Fitting an antibody to a MinC C-terminal domain

How does an antibody hold a surface where greasy side chains lie among charged ones? Covering the grease releases ordered water, but covering a charge is costly unless it finds a partner. That is the problem posed by our target, the septum formation inhibitor MinC C-terminal domain-containing protein from Alphaproteobacteria. Every structure here, and every verdict on whether binding rises, falls or holds, comes from computation rather than measurement.

The target sequence is: MPGAAPHVEPHAHADANTLLIDQPVRSGQSVVFERGDITILGSVASGAEVMAGGSVHVYGTLRGRAIAGLAGNANARIFCSKLQAELLSIDGVYQTADDMPARILGKPVQAWLENDQMKISVLE

The starting antibody Fv is: VH: QVQLVQSGSEVKKPGASVKVSCKASGYDVTGTRISWVRQAPGQGLEWMGWIKFESGRTKYGNNLQGRVTVTTDTSTATAYMEVRSLTSDDTAVYYCARLPYIGLEGGQEVWGQGTLVTVSS VL: DVVMTQSPLSLPVTLGQPASISCRSSQSLRESFAELLINWFQQRPGQSPRRLIYKISSRDSGVPDRFSGSGSGTTFTLKISRVEAEDVGIYYCMQELQNLITFGQGTKVEIK

Structure prediction before any mutation:
Amino acid sequence: MPGAAPHVEPHAHADANTLLIDQPVRSGQSVVFERGDITILGSVASGAEVMAGGSVHVYGTLRGRAIAGLAGNANARIFCSKLQAELLSIDGVYQTADDMPARILGKPVQAWLENDQMKISVLE
Amino acid sequence: QVQLVQSGSEVKKPGASVKVSCKASGYDVTGTRISWVRQAPGQGLEWMGWIKFESGRTKYGNNLQGRVTVTTDTSTATAYMEVRSLTSDDTAVYYCARLPYIGLEGGQEVWGQGTLVTVSS
Amino acid sequence: DVVMTQSPLSLPVTLGQPASISCRSSQSLRESFAELLINWFQQRPGQSPRRLIYKISSRDSGVPDRFSGSGSGTTFTLKISRVEAEDVGIYYCMQELQNLITFGQGTKVEIK
């Protein structure tokens, strides 16, 4: 049937190199975009996860899991406005909540890899 | 369609080396990872290592790192695995596989057909 | 390194009956990325392995719904609710931690 409304995908920009989510990601939800970056305008709840082929940007509190650099992109980064994450992972290198020093918790941060080790710094 | 095609079986004497090829087709290999897994007769799967196309970054299993070298040629979409100083304990079927490190829906897992390497005096 | 220990190693099953295979890690995977990478593979006689289950409990494409996975922390389970003749083969769990892959030893499922 030509002219049948396609069931529901945002068409124009979600499919390029970036997926934009303009609401919080709730506990139990999983957002996946293998082809590029994910930007969340909101918080990522405990028990929620965001998985990107590229970088992950959370403009809110990151409490759940952020996984960047799917399938080997070691240059991906994770950004959030307030770090309370259960897990950060870039290209299979991860840190859990237990591995994160108190000085960065609750802060705006970026995470990246240097020499296969995760570095996390506070954004001013 | 996505496939991995390996070179044919080999018979080697102890002390020799073997190099197995694995040609990928049906997808863009750039930046992707190929694992090598072997299986001795009657035994389980043993991960040997992986390599990423283009960058050439590798990881190896603990028991094999000294004798195993994996390489790639991105222009021909081919991965290679070489085992040096062969012994009879190295008799096995050697697989290449694309094993997604994130098991996502619509996963892109694929295995080569396997290459039997027999090491005998 | 993480060691994955499967139990049982041999599992004779009557057709139509359930089967359960356990895989235990030498360290907890709950708070690490490794729980997301728990996979189960089937290897039929004479064939390359194929994936059945990924991310602990998600069935791969084309896998019958009689296969299910569960678990957390150190213990993960594959269940077959009603074994069929085509289910004969060896089943492996697999995990990846810090880019290092480990298989369990395998569980041989046979009909009888």
């Amino acid at each position: 049937m030509p002219g049948a409304a396609p069931h529901v995908e945002p068409h124009a920009h979600a499919d390029a190199n970036t997926l934009l989510i303009d609401q919080p990601v709730r506990s139990g939800q999983s957002v996946v975009f293998e082809r590029g970056d994910i930007t969340i305008l909101g918080s990522v709840a405990s028990g929620a996860e965001v998985m990107a082929g590229g970088s992950v940007h959370v403009y809110g509190t990151l409490r759940g899991r952020a996984i960047a650099g799917l399938a080997g992109n070691a240059n991906a980064r994770i950004f959030c406005s307030k770090l309370q994450a259960e897990l950060l992972s870039i290209d299979g290198v991860y840190q859990t909540a237990d591995d994160m020093p108190a000085r960065i918790l609750g802060k705006p941060v970026q995470a990246w890899l240097e020499n296969d080790q995760m570095k996390i710094s506070v954004l001013e | 369609q996505v496939q991995l095609v390996q070179s044919g079986s080999e018979v080697k004497k102890p002390g020799a080396s073997v190099k197995v090829s694995c040609k990928a087709s049906g997808y863009d290999v750039t930046g992707t990872r190929i694992s090598w897994v072997r299986q001795a007769p009657g035994q389980g799967l043993e991960w040997m290592g992986w390599i990423k196309f283009e960058s050439g970054r590798t990881k190896y299993g603990n028991n094999l790192q000294g004798r195993v070298t994996v390489t790639t040629d991105t222009s021909t979409a081919t991965a290679y695995m070489e085992v040096r100083s062969l012994t009879s304990d190295d008799t096995a079927v050697y697989y290449c596989a694309r094993l997604p490190y994130i098991g996502l829906e619509g996963g892109q897992e694929v295995w080569g057909q396997g290459t039997l390497v027999t090491v005998s005096s | 390194d993480v060691v994955m220990t499967q139990s049982p190693l041999s599992l004779p099953v009557t057709l139509g009956q359930p089967a359960s295979i356990s895989c235990r890690s030498s360290q907890s995977l709950r708070e690490s990325f490794a729980e997301l990478l728990i996979n189960w593979f089937q290897q039929r006689p004479g064939q390359s392995p194929r994936r059945l289950i990924y991310k602990i409990s998600s069935r791969d494409s084309g896998v019958p719904d009689r296969f299910s996975g569960s678990g957390s922390g150190t213990t993960f389970t594959l269940k077959i609710s009603r074994v069929e003749a085509e289910d004969v083969g060896i089943y492996y769990c697999m995990q990846e931690l810090q880019n290092l892959i480990t298989f369990g030893q395998g569980t041989k499922v046979e009909i009888k």

Residues are numbered sequentially along each chain, not by an antibody scheme. At the outset, heavy-chain K52 and R57 form salt bridges with target D91, and R57 also reaches target D116. Heavy-chain Y101 and I102 rest on target L70. Light-chain F33 covers target I67, L87, S89 and Y94, while light-chain S32, L97 and Q98 also gather around that tyrosine. This is our first working design, and each step is made from, and compared with, the working design of the moment.

We begin with heavy-chain Y101W + light-chain L36D, and predicted binding is much weaker. Y101 lies against target L70, D91 and G92 and hydrogen-bonds to the G92 backbone, while L36 grazes target E49 and I67. The variant has no reliable pose, so we can only infer: tryptophan may fit the tyrosine's place poorly, and aspartate may repel E49.

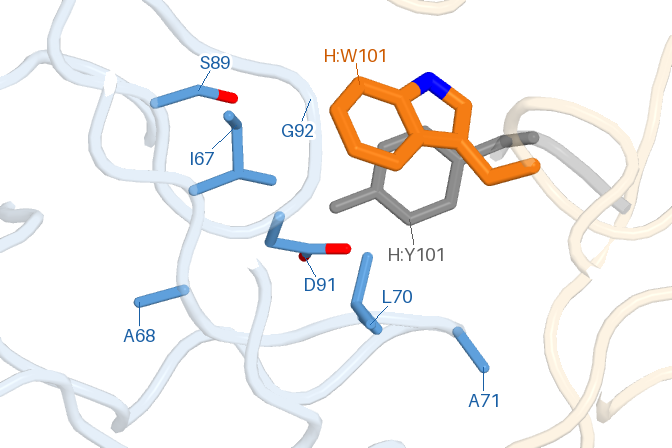
Heavy-chain Y101W is overlaid on the earlier pose near target L70, D91 and G92, with the old side chain gray, the new one orange and target residues blue. The close-ups each come from a single predicted structure, whose polar contacts are dashed; only those that persist from model to model count as bonds in the text.

Heavy-chain K52E + L104S is expected to hurt badly. K52 pairs with target D91 and hydrogen-bonds to the backbone of target G72, whereas L104 only brushes the target. The model cannot place this variant with confidence, but an acid facing D91, where a salt bridge used to be, is the natural suspect.

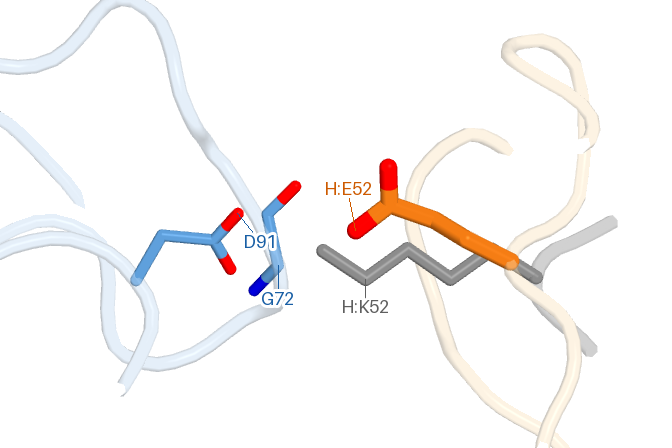
Heavy-chain K52E is shown with target G72 and D91.

With heavy-chain L104T + light-chain N99R, predicted binding is about the same. Threonine turns a glancing contact into packing on target V32 and E34, with a hydrogen bond to E34. Arginine keeps the asparagine's hydrogen bond to the target D91 backbone, packs on target V93 instead of G92, and forms salt bridges with D91 and D116. The contacts do not explain why this brings no gain, and we keep neither mutation.

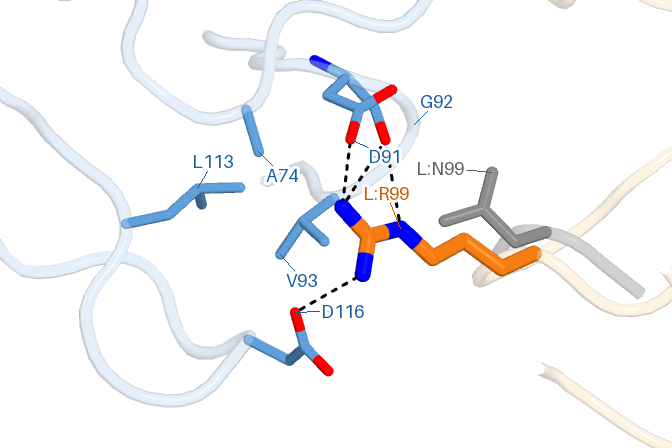
Light-chain N99R is shown with target D91, G92, V93 and D116.

Heavy-chain Y101W + light-chain F33D is predicted to destabilize the complex severely, and no dependable pose emerges. Besides altering the ring on target L70, it replaces the phenylalanine over target I67, L87 and Y94 with a small acid. A carboxylate would cover little of that nonpolar patch and be costly to bury.

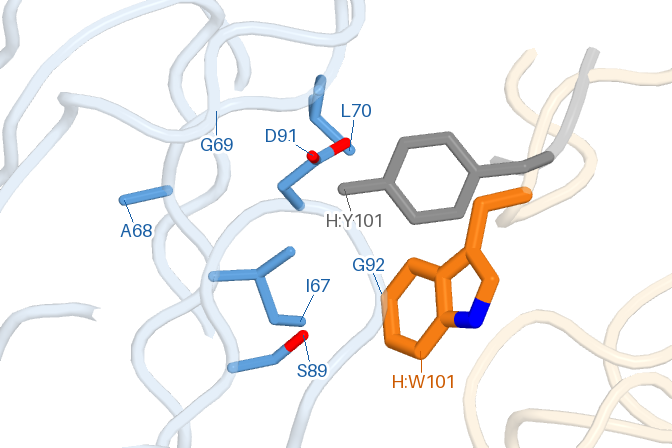
Heavy-chain Y101W is shown with target L70, D91 and G92.

For heavy-chain I102A + light-chain S32I, predicted binding falls steeply. Alanine shortens the side chain that packs on target L70, and isoleucine puts a branched hydrocarbon where a small serine meets target Y94. Crowding near the tyrosine is possible, but without a trustworthy pose we cannot assign the loss.

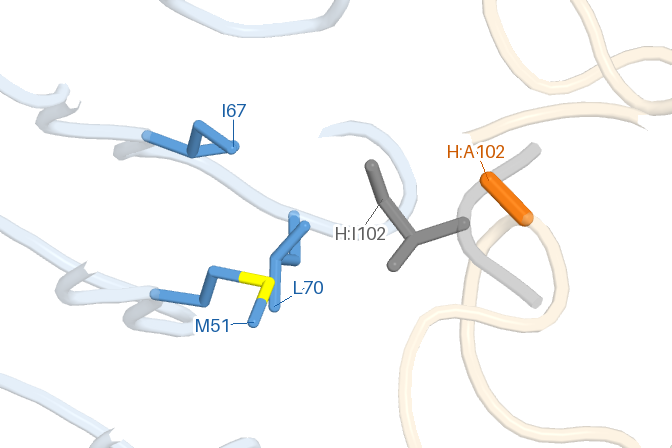
Heavy-chain I102A is shown with target M51, I67 and L70.

Light-chain K55H + Q98W is predicted to diminish binding sharply. K55 has no steady contact with the target, while Q98 packs on target Y94. The new pose is uncertain; perhaps the large indole finds no room beside that tyrosine, though the histidine may contribute too.

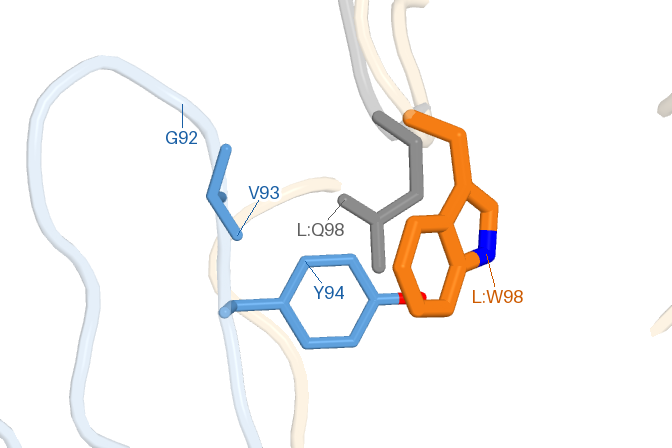
Light-chain Q98W is overlaid on the earlier pose beside target G92, V93 and Y94.

Next is heavy-chain K52L + Y101D, which is expected to hurt a great deal. Leucine can make neither the lysine's salt bridge to target D91 nor its hydrogen bond to target G72. Aspartate gives up the ring on target L70 and brings negative charge toward D91. Either could account for the loss, and there is no reliable pose to consult.

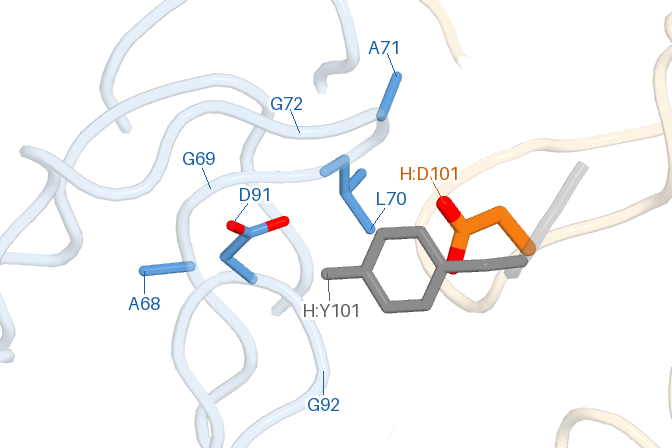
Heavy-chain Y101D is overlaid on the earlier pose near target L70, D91 and G92.

Heavy-chain E105L + light-chain L36Q gives weaker predicted binding. Both original residues sit at the fringe, E105 just reaching target E34, and L36 target E49 and I67. The variant cannot be placed confidently, and such slight contacts do not explain the decline.

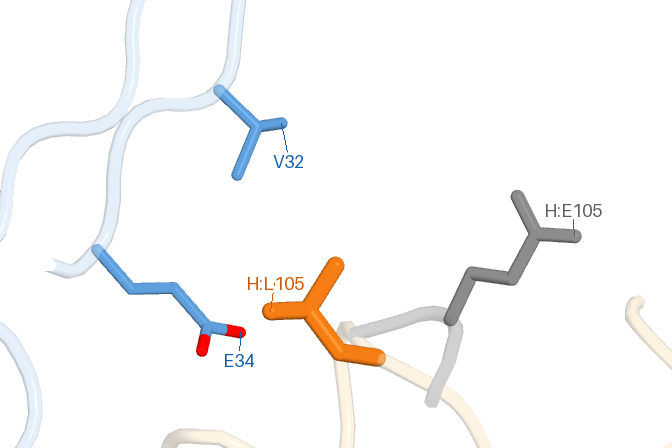
Heavy-chain E105L is overlaid on the earlier pose beside target V32 and E34.

Heavy-chain Y101W + light-chain F33Q is predicted to destabilize the complex, again leaving the pose unsettled. The drop is smaller than with Y101W + F33D, and those variants differ only at light-chain position 33. A neutral amide thus seems less objectionable than an acid over target I67 and L87. The tryptophan's own effect remains unknown, since it is never tested alone.

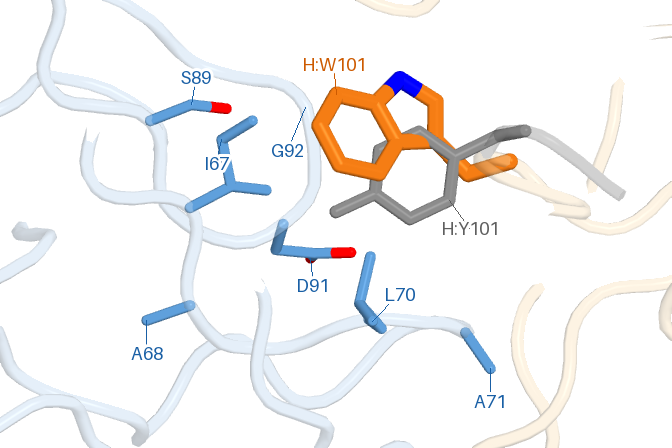
Heavy-chain Y101W is shown among target I67, L70, D91 and G92.

With light-chain Q98G + N99R, predicted binding is far weaker and the pose is lost. The same arginine was tolerated alongside heavy-chain L104T, so suspicion falls on the glycine, which removes the side chain against target Y94 and may loosen the loop. Our working design is still the starting antibody.

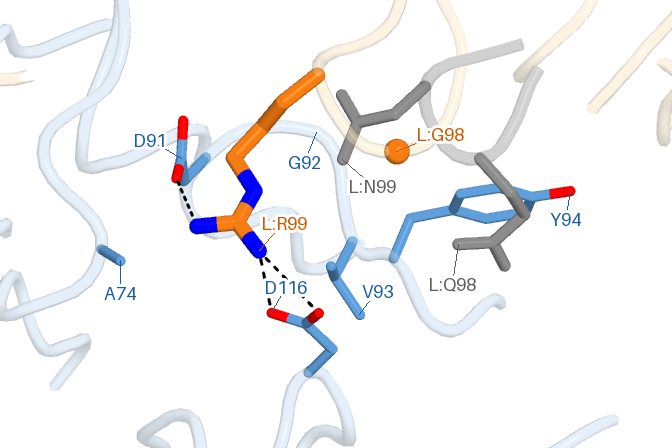
Light-chain Q98G + N99R is shown with target D91, G92, Y94 and D116.

Light-chain E31N + L36R is predicted to boost binding. Where leucine only grazed target E49, arginine forms a salt bridge with it, despite coming close to the like charge of target R65. N31 barely reaches target L87 and T96, whereas the glutamate packed on T96. Elsewhere, heavy-chain L104 gains packing on target A71, and heavy-chain Y101 loses its contacts with target D91 and G92. The salt bridge is the likeliest benefit, and would fit the poorer results of variants carrying aspartate or glutamine here, though no variant isolates it. Both mutations enter the working design.

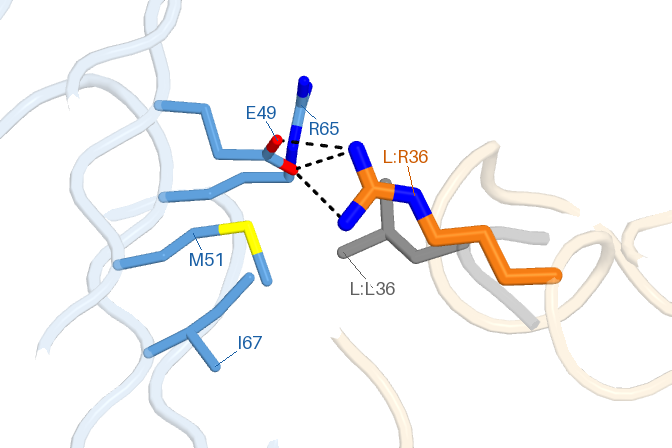
Light-chain L36R is shown with target E49, M51, R65 and I67.

Heavy-chain L104Y + light-chain L97Y is expected to hurt. Y104 packs on target E34 and L70, where the leucine met E34 and A71, but Y97 hardly reaches target Y94, on which L97 rested. The pose shifts, and light-chain F33 loses target S89. The larger rings may be pushing the antibody out of register, and we leave them behind.

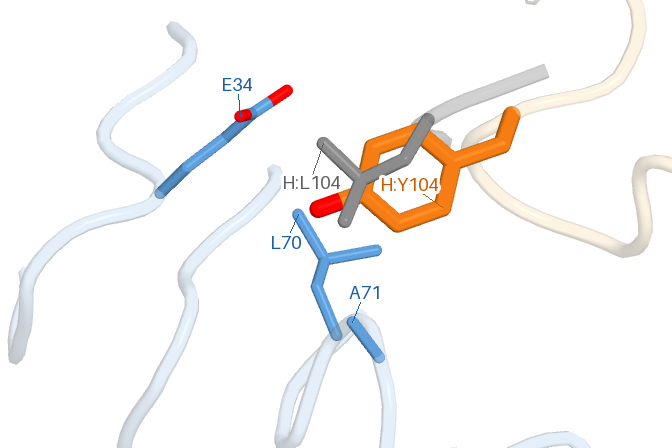
Heavy-chain L104Y is shown with target E34, L70 and A71.

Heavy-chain I102S + light-chain A34L is predicted to stabilize the complex. The alanine scarcely touched target Y94, while leucine packs on both Y94 and target L87, plausibly filling out the nonpolar contact. S102 makes no steady contact, but I102 had by now been only skimming target L70 and G92. Heavy-chain Y101 regains packing on G92, heavy-chain L104 leaves target A71, and light-chain F33 releases target S89 and Y94. In hindsight, a small residue at heavy-chain 102 can be tolerated, which casts more suspicion on the earlier light-chain S32I. We carry both mutations forward.

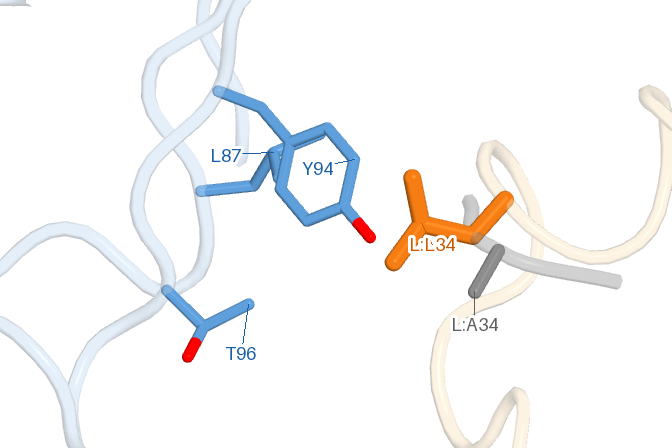
Light-chain A34L is shown with target L87, Y94 and T96.

With heavy-chain L104S + light-chain E35Q, predicted binding is stronger. Serine trades the leucine's packing on target L70 for a hydrogen bond to target E34, as threonine also bonded to E34 earlier. Light-chain position 35 has no steady contact before or after, though removing a negative charge might help near an acidic surface, so the credit cannot be divided. The serine's acceptance here also points to heavy-chain K52E as the trouble in their earlier pairing. Both mutations stay.

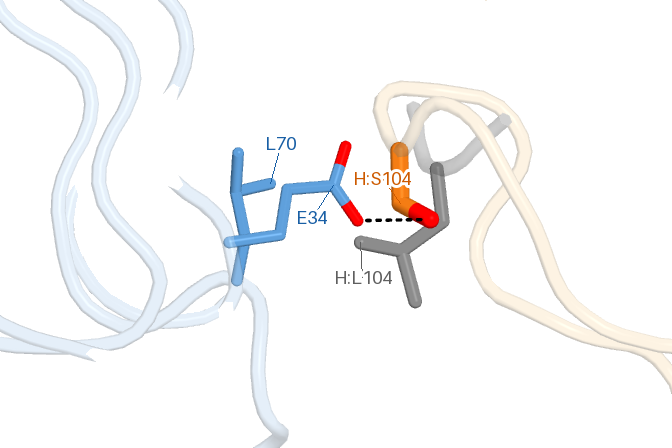
Heavy-chain L104S is shown with target E34 and L70.

This working design is the best overall, with a confidently modelled interface and much stronger predicted binding than the start. It carries heavy-chain I102S + L104S and light-chain E31N + A34L + E35Q + L36R.

Its sequence is: VH: QVQLVQSGSEVKKPGASVKVSCKASGYDVTGTRISWVRQAPGQGLEWMGWIKFESGRTKYGNNLQGRVTVTTDTSTATAYMEVRSLTSDDTAVYYCARLPYSGSEGGQEVWGQGTLVTVSS VL: DVVMTQSPLSLPVTLGQPASISCRSSQSLRNSFLQRLINWFQQRPGQSPRRLIYKISSRDSGVPDRFSGSGSGTTFTLKISRVEAEDVGIYYCMQELQNLITFGQGTKVEIK

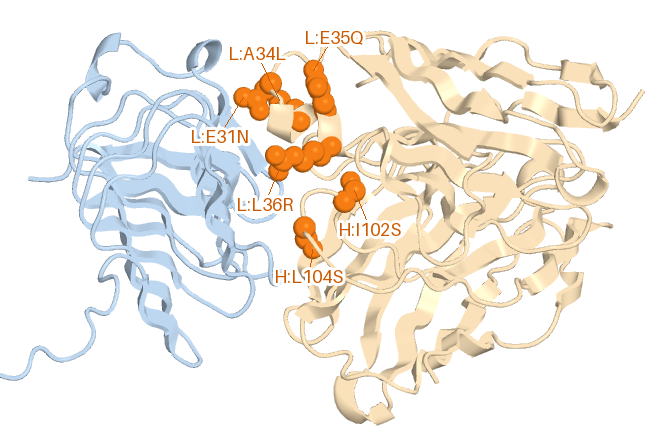
The whole final complex is shown with the target pale blue, the antibody pale orange and the side chains that differ from the start as orange spheres.

So what does this target want? Bearing in mind that the mutations came in pairs, the predictions favor nonpolar cover across its strands: light-chain F33 on target M51, I67 and L87, and light-chain L34 on target L87 and Y94. They favor keeping light-chain L97 and Q98 against Y94, and heavy-chain Y101 on target L70 and G92.

Around that cover, they favor positive partners for the target's acids, with heavy-chain K52 at D91, heavy-chain R57 at D116 and light-chain R36 at E49. Small polar residues supply hydrogen bonds: heavy-chain S104 to target E34, light-chain S32 to target R65, and light-chain N99 to the target D91 backbone.

The predictions argue against acids facing target D91 or E49, polar replacements for light-chain F33, glycine at light-chain 98, and larger rings at heavy-chain 101 and 104 or light-chain 97 and 98. Nor do they reward every added salt bridge, so aim for side chains that match their patch of the target in size as well as charge.